# Mutating a helical minibinder against a viral tail protein

The starting design is an 80-residue minibinder whose two helices lie along a tail protein from a viral metagenome, possibly a single domain of it. All structures and binding outcomes here are computed predictions, with no measurements behind them.

Target: MPYTKTTWVNGVAPPISAANLNKLETQYDEALATVAITRVRKTADETVNNSDVLQNDNHLLFAVAANEVWELTINILALSATATPDLKANITVPAGATGALQWIGSTNYTETYAIGGLNPVFPLVATLGLFQLKAIVVNGANAGNVQFQWAQQTATVQNTTVKANSCIIAHKLA

Starting binder: SKIEAEKESLVAQMIQVRKDAEAYAESVYAKFMDIVENHAGDPNALADLEKLMADFQKAALEYQEKYEKLHERYVEVAHQ

The predicted pose of the binder on its target:
């Protein structure tokens, strides 16, 4: 059963003011928000060379239980020496999960996609780029990971790097 | 495999830490309401409420740290 908050009014025993009670309700809300948010920071660069096969990012994942609903943003810091390889990306989810995702920071992809569908492509250059994936994940009966995957769009003999401090911010909605 | 089994165990533990934190949050609010409704005349009621919320704020950070350590271990195992 979900909890229901109380609005407090001065004037009766106990001699606890409405201001004190409302402050305590605020403290509760702040602590609850800490519990509901998952934050993941990539702590090391990962690099691929000459590979267009999606690989799991070893840092950018979080666990979900059965039947949970999550909103998430993946902030991707990436670069390559030339514009040729580019970056393609997606997420994996537990079997039976549904939802949708959208990509920001690519001029070629403005549509909403089904999870696991087409792989958006982010143009990379030698200057560090920031790109975003937003998703809603509606998990089914299977617990597991929501995990970022990426590769070169065009397999090219040069480094393509997803940098440390790329991150996931995720909020459990249900 | 042993590696895959450890990864599955770590996923289950990360999920359980979040579930434990949510259950603790529910118990904290239940205790808050109990003090207000049933201990209104206690001269220490406000101090007890203040301690309850401070303890929850501390516990929420500890749960987040537990989750982060399990995630770090998962990353280590995934690199093996």
């Amino acid at each position: 059963m979900p909890y229901t908050k109380t609005t407090w009014v001065n004037g009766v025993a106990p001699p606890i003011s409405a201001a004190n009670l409302n402050k305590l309700e605020t403290q509760y809300d702040e602590a609850l928000a800490t519990v509901a948010i998952t934050r993941v920071r990539k702590t090391a660069d990962e690099t691929v060379n000459n590979s267009d096969v999606l690989q799991n990012d070893n840092h950018l994942l979080f666990a979900v239980a059965a039947n949970e609903v999550w909103e998430l943003t993946i902030n991707i810091l990436a670069l390559s020496a030339t514009a040729t390889p580019d970056l393609k990306a997606n997420i994996t989810v537990p079997a039976g999960a549904t939802g949708a995702l959208q990509w920001i920071g690519s001029t070629n992809y403005t549509e909403t996609y089904a999870i696991g569908g087409l792989n958006p492509v982010f143009p990379l250059v030698a200057t560090l780029g920031l790109f975003q994936l937003k998703a809603i994940v509606v998990n089914g009966a299977n617990a597991g990971n929501v995990q970022f995957q990426w590769a070169q769009q065009t397999a090219t003999v040069q480094n393509t790097t997803v940098k440390a401090n790329s991150c996931i911010i995720a909020h459990k909605l249900a | 495999s042993k590696i895959e089994a450890e990864k599955e165990s770590l996923v289950a533990q990360m999920i359980q830490v979040r579930k434990d934190a949510e259950a603790y949050a529910e118990s904290v609010y239940a205790k808050f309401m109990d003090i207000v409704e049933n201990h209104a005349g206690d001269p220490n009621a406000l101090a007890d409420l203040e301690k309850l919320m401070a303890d929850f704020q501390k516990a929420a950070l500890e749960y987040q740290e537990k989750y982060e350590k399990l995630h770090e271990r998962y990353v280590e195992v995934a690199h093996q």

At one end of the interface, binder Phe32, Met53 and Phe56 cover a helical stretch of the target that includes Leu24, Tyr28 and Ala31. At the other, binder Ile15, His71 and Tyr74 rest on strands and loops around target Leu61 and Ala63. Between them, binder Arg18 and Glu22 form salt bridges with target Glu68 and Lys172, respectively. All mutations are in the binder, and each mutant is built on the running best.

## Mutant 1

When phenylalanine 56 and tyrosine 74 both go to leucine, predicted binding weakens sharply. In the starting design, these second-helix rings are well engaged: Phe56 lies against target Tyr28, Ala31 and Leu32, while Tyr74 covers target Leu61 and hydrogen-bonds to Asn145. Leucine is smaller and has no hydroxyl, so either loss could matter, but the mutant yields no reliable model to inspect.

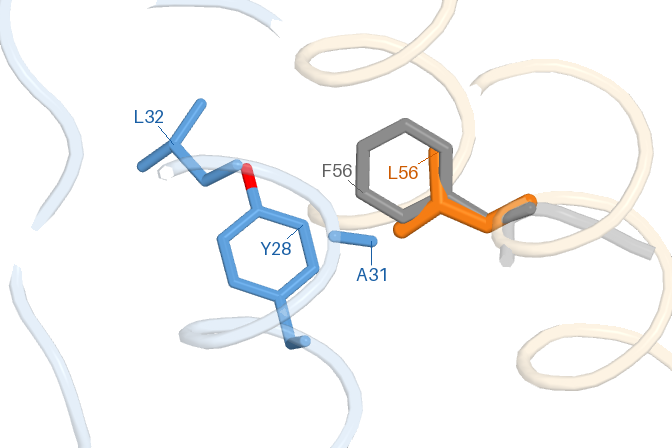
Phenylalanine 56 to leucine, overlaid on the earlier pose near target Tyr28, Ala31 and Leu32, with the old side chain gray, the new one orange and target residues blue. In every panel, a dashed line is a polar contact in that particular model; a bond that most other predictions lack is treated as absent in the text.

## Mutant 2

After alanine 60 goes to tryptophan, the predicted affinity is far lower. Ala60 sits directly against Ala31 and Thr34 of the target helix. No convincing docking emerges, and I infer that an indole is too bulky for such a close approach.

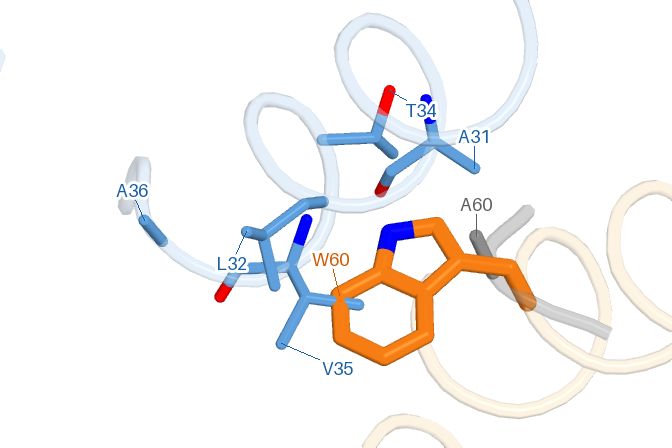
Alanine 60 to tryptophan, overlaid on the earlier pose near target Ala31 and Thr34.

## Mutant 3

The mutant with glutamate 8 to alanine and valine 75 to isoleucine is predicted to outperform the running best. Position 8 has no consistent target contact in either form, and Ile75 meets target His59 just as valine does. Binder Tyr67 even loses its hydrogen bond to the target Ala63 backbone, so the contacts leave the gain unexplained. Both mutations carry forward.

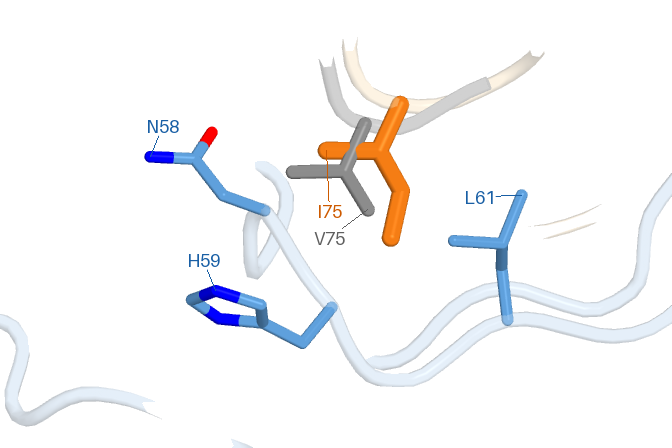
Valine 75 to isoleucine beside target Asn58, His59 and Leu61.

## Mutant 4

Changing valine 11 to leucine and isoleucine 15 to asparagine has little effect on predicted binding. On the first helix, Leu11 reaches beyond target Gly144 to Ala63 and Asn145. Asn15 keeps the contacts with target Ala63, Val64 and Ala65 and hydrogen-bonds to the Val64 backbone, but binder Arg18 loses its bond to the Ala63 backbone. These changes may cancel, and neither mutation is kept.

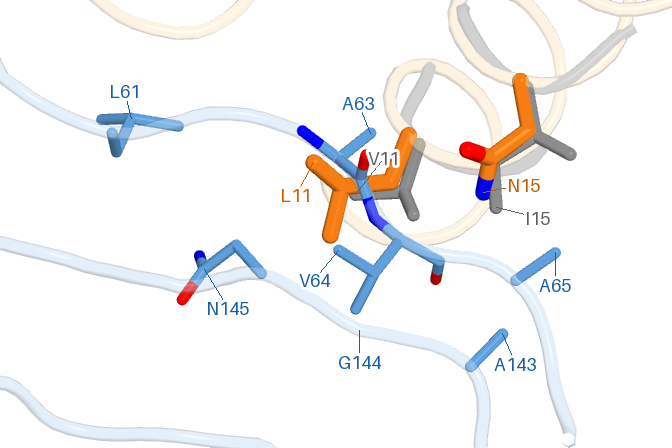
Valine 11 to leucine and isoleucine 15 to asparagine near target Ala63, Val64, Ala65 and Gly144.

## Mutant 5

Glutamate 22 to asparagine with glutamine 57 to leucine presumably makes the binder far inferior to the running best. Neutral Asn22 gives up the salt bridge to target Lys172 and only grazes Val35, while position 57 moves from target Gln27 to Ala31. I suspect the lost charge pair, though the two mutations cannot be separated.

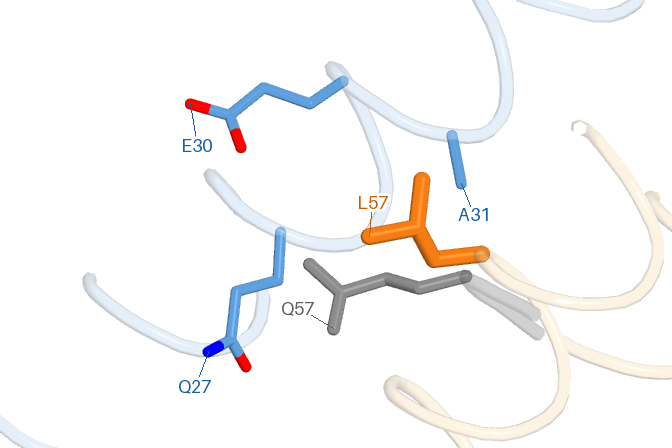
Glutamine 57 to leucine near target Gln27, Glu30 and Ala31.

## Mutant 6

Next come lysine 19 to arginine and glutamate 26 to methionine, and the prediction is reduced binding. Both lie at the interface margin on the first helix. Lys19 brushes target Ala65 and Glu68, Arg19 brushes only Ala65, and position 26 skims target Tyr28 either way. Such faint contacts offer no clear explanation.

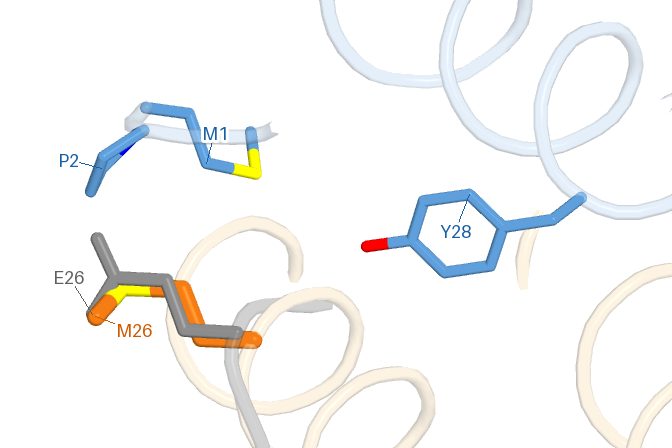
Glutamate 26 to methionine with target Met1, Pro2 and Tyr28.

## Mutant 7

With glutamate 26 to leucine alone, binding should stay about the same. Leucine, like glutamate, hardly reaches target Tyr28, so the charge here seems dispensable. That casts some suspicion on Arg19 in the previous mutant, although methionine is not leucine. Glu26 stays.

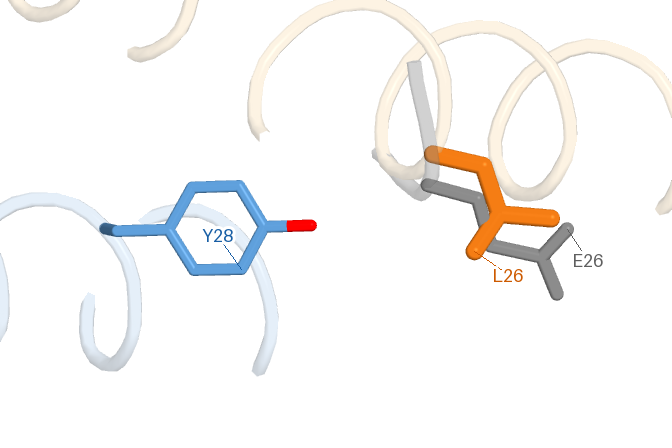
Glutamate 26 to leucine beside target Tyr28.

## Mutant 8

After isoleucine 75 goes to leucine, the computed affinity is essentially unchanged. Leu75, near the end of the second helix, keeps target His59 and also reaches Leu61. The two hydrophobic isomers appear interchangeable despite the added contact, and Ile75 remains.

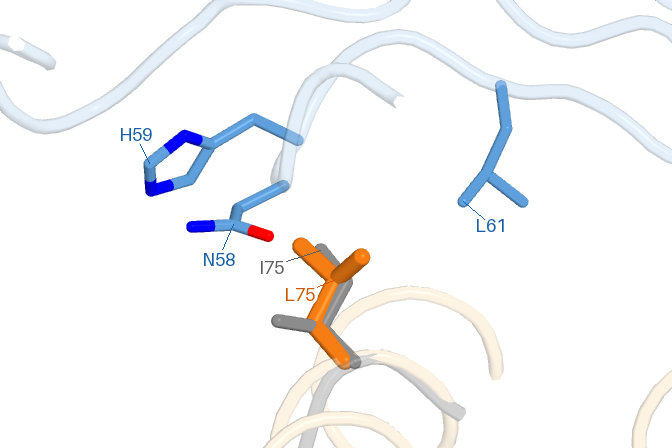
Isoleucine 75 to leucine near target His59 and Leu61.

## Mutant 9

The mutant with lysine 19 to aspartate and glutamine 57 to asparagine is predicted to underperform the running best. Asp19 puts a negative charge near target Glu68. The shorter Asn57 leaves target Gln27 and only skims Ala31, and binder Met53 loses Gln27 too. Repulsion may contribute, but cannot be the whole story at position 19, since the arginine mutant also fares worse.

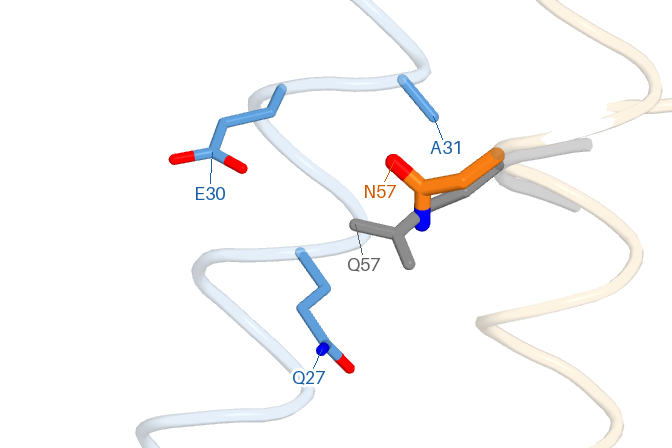
Glutamine 57 to asparagine near target Gln27 and Ala31.

## Mutant 10

Isoleucine 15 to methionine with alanine 45 to valine weakens predicted binding. Met15 extends to target Ala143, and Val45 settles against target Ile16, which alanine only grazes. Elsewhere, binder Phe56 gains target Val35 and Gln64 bonds to the Thr34 backbone, but binder Val11, Met14 and Gln57 lose target Gly144, Ala63 and Gln27, respectively. The larger side chains may shift the binder's seating at a net cost.

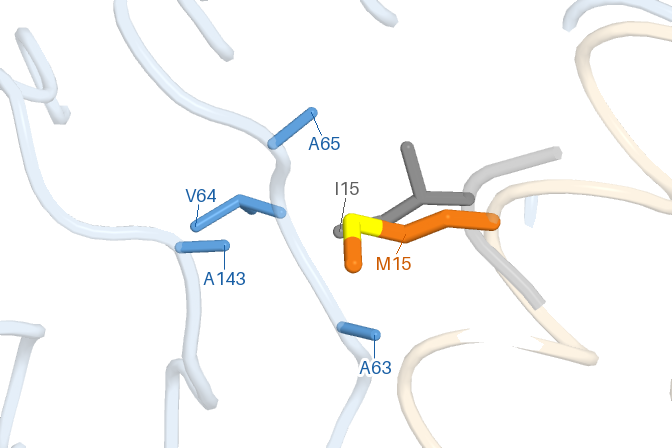
Isoleucine 15 to methionine near target Ala63, Val64, Ala65 and Ala143.

## Mutant 11

Phenylalanine 32 to isoleucine with glutamine 64 to glutamate presumably leaves binding on par with the running best. Ile32 gives up the ring's contacts with target Leu21, Leu24 and Glu25, and binder Tyr29 loses its hydrogen bond to Glu25. On the second helix, Glu64 keeps target Thr34 and adds a salt bridge to Arg39, which may offset the lost packing. Neither mutation is kept.

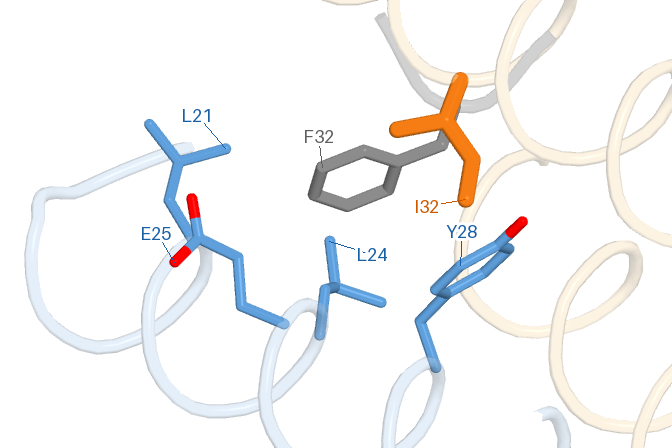
Phenylalanine 32 to isoleucine near target Leu21, Leu24, Glu25 and Tyr28.

## Mutant 12

For glutamine 64 to histidine, the prediction is no real change in binding. Histidine rests on target Thr34 as glutamine and glutamate do, suggesting that this site accepts various medium-sized polar side chains. Gln64 stays.

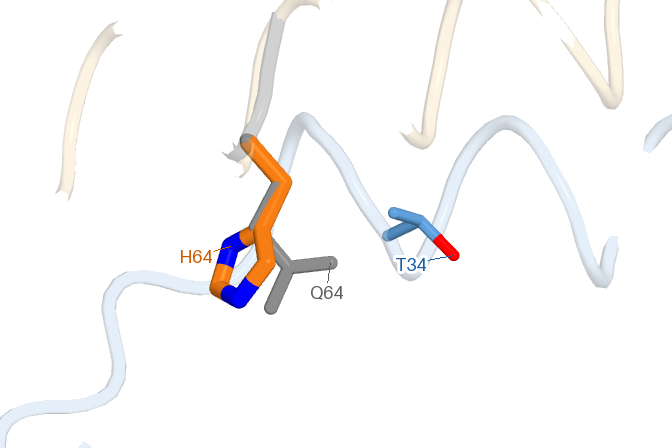
Glutamine 64 to histidine against target Thr34.

## Mutant 13

When tyrosine 67 goes to arginine, binding should strengthen. In the running best, this second-helix tyrosine only brushes target Thr38, Phe62 and Ala63. Arginine lies instead near target Thr34, Val35 and Ile37, also loosely, and binder His71 loses its bond to the target Leu61 backbone. The contacts do not establish a cause, but a positive charge may suit the exposed carbonyls at the end of the target helix. Arg67 carries forward.

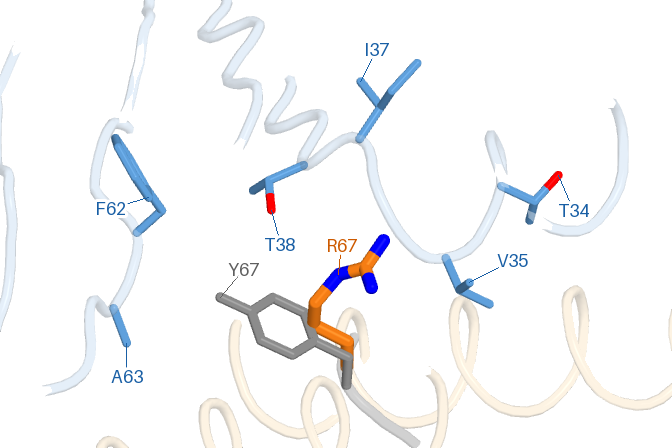
Tyrosine 67 to arginine among target Thr34, Val35, Ile37, Thr38, Phe62 and Ala63.

## Mutant 14

After isoleucine 15 goes to tyrosine and alanine 25 to tryptophan, the predicted affinity is much lower. In the running best, Ile15 fits against target Ala63, Val64 and Ala65, and the Ala25 backbone hydrogen-bonds to target Tyr28. The mutant has no dependable pose; either large ring could plausibly push the first helix off the surface.

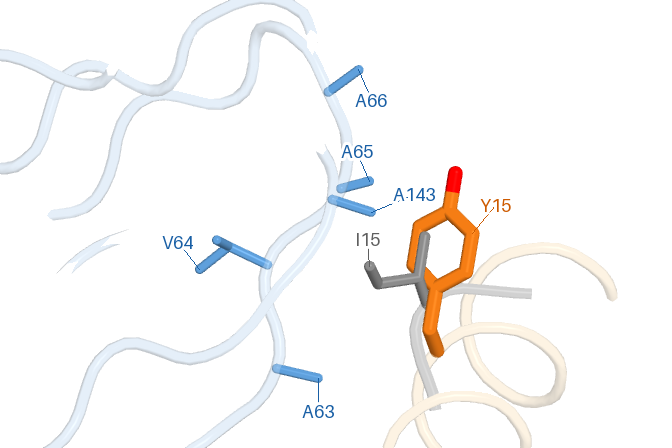
Isoleucine 15 to tyrosine, overlaid on the earlier pose near target Ala63, Val64 and Ala65.

## Mutant 15

The mutant with alanine 21 to glycine and tyrosine 29 to arginine is predicted to bind better than the running best. Arg29 turns the hydrogen bond with target Glu25 into a salt bridge while still lying against Tyr28. Gly21 largely withdraws from target Val35, and binder Arg67 now packs against that valine and bonds to its backbone, although binder Phe32 loses target Leu21. Either the new charge pair or the room freed near Val35 could account for the gain. Both mutations carry forward.

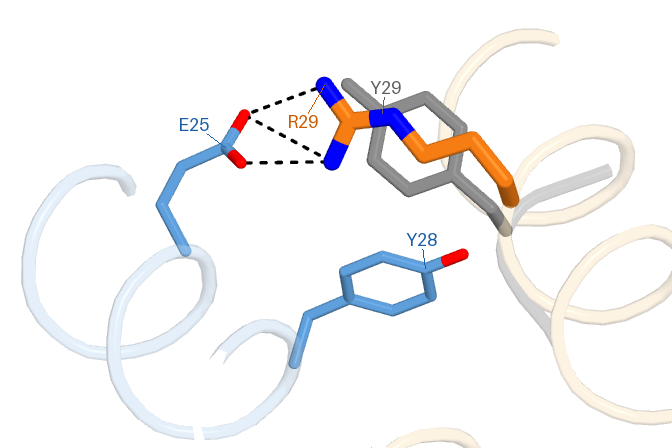
Tyrosine 29 to arginine beside target Glu25 and Tyr28.

## Mutant 16

Glutamine 57 to threonine makes little difference to predicted binding. Threonine only skims target Gln27 and Ala31, so glutamine's firmer contact with Gln27 appears optional. This points, indirectly, toward the accompanying mutations at positions 22 and 19 in mutants 5 and 9. Gln57 stays.

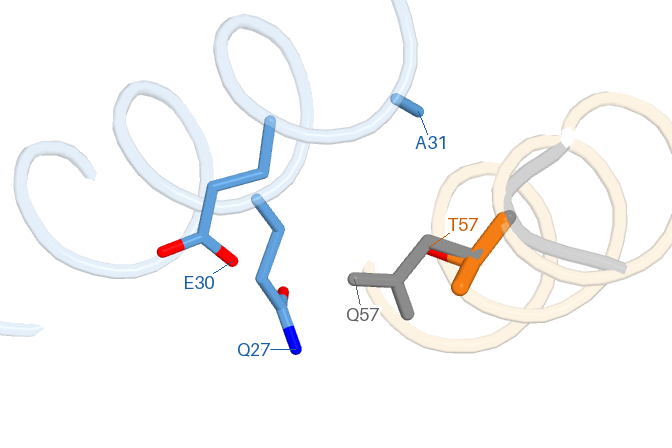
Glutamine 57 to threonine near target Gln27 and Ala31.

## Mutant 17

Glutamate 22 to glutamine with alanine 25 to threonine presumably makes the binder inferior to the running best. The salt bridge to target Lys172 disappears again. Thr25 keeps the backbone bond to target Tyr28 and adds contacts with Leu32 and Val35, but binder Phe56 loses Leu32, and binder Tyr63 and Arg67 lose their packing against Val35. Lost charge pairing, crowding or both may be responsible.

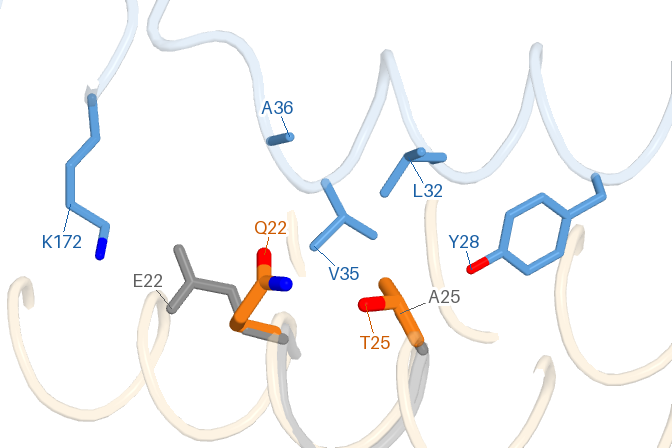
Glutamate 22 to glutamine and alanine 25 to threonine near target Tyr28, Leu32, Val35 and Lys172.

## What the target wants

The best design is mutant 15, carrying Ala8, Gly21, Arg29, Arg67 and Ile75. It is predicted to bind far better than the start, with a confidently modelled interface.

Final binder: SKIEAEKASLVAQMIQVRKDGEAYAESVRAKFMDIVENHAGDPNALADLEKLMADFQKAALEYQEKREKLHERYIEVAHQ

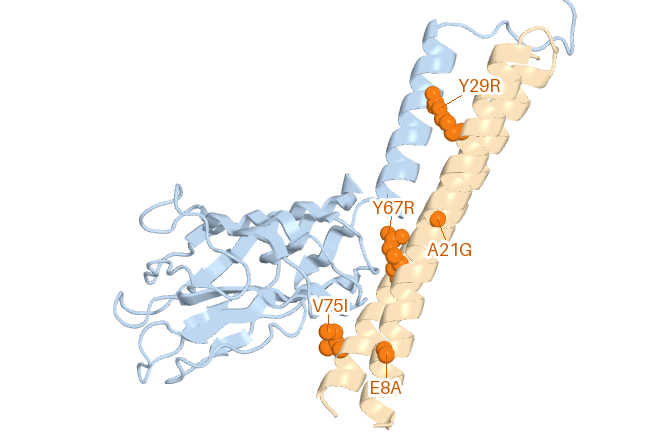
The final complex, with the target pale blue, the binder pale orange and side chains that differ from the start as orange spheres.

The predictions favor hydrophobic cover for the target helix from binder Phe32, Met53 and Phe56, with small residues at binder positions 21, 25 and 60, where the helices come close. At the other end, they favor keeping binder His71 and Tyr74 on target Leu61, isoleucine or leucine at 75, and a side chain no larger than isoleucine at 15.

Around this packing, the favored design matches charges: binder Arg18 with target Glu68, Glu22 with Lys172, and Arg29 with Glu25. Binder Arg67, the only gain traced to a single mutation, ends up hydrogen-bonding to the backbone of target Thr34 and Val35. Binder positions 26 and 64 look tolerant, and 57 accepts threonine.

The clearest thing to avoid is bulk at binder position 60. On the weaker evidence of paired mutations, the predictions also disfavor large rings at 15 and 25, neutralizing Glu22, replacing Lys19, and trading both Phe56 and Tyr74 for leucine.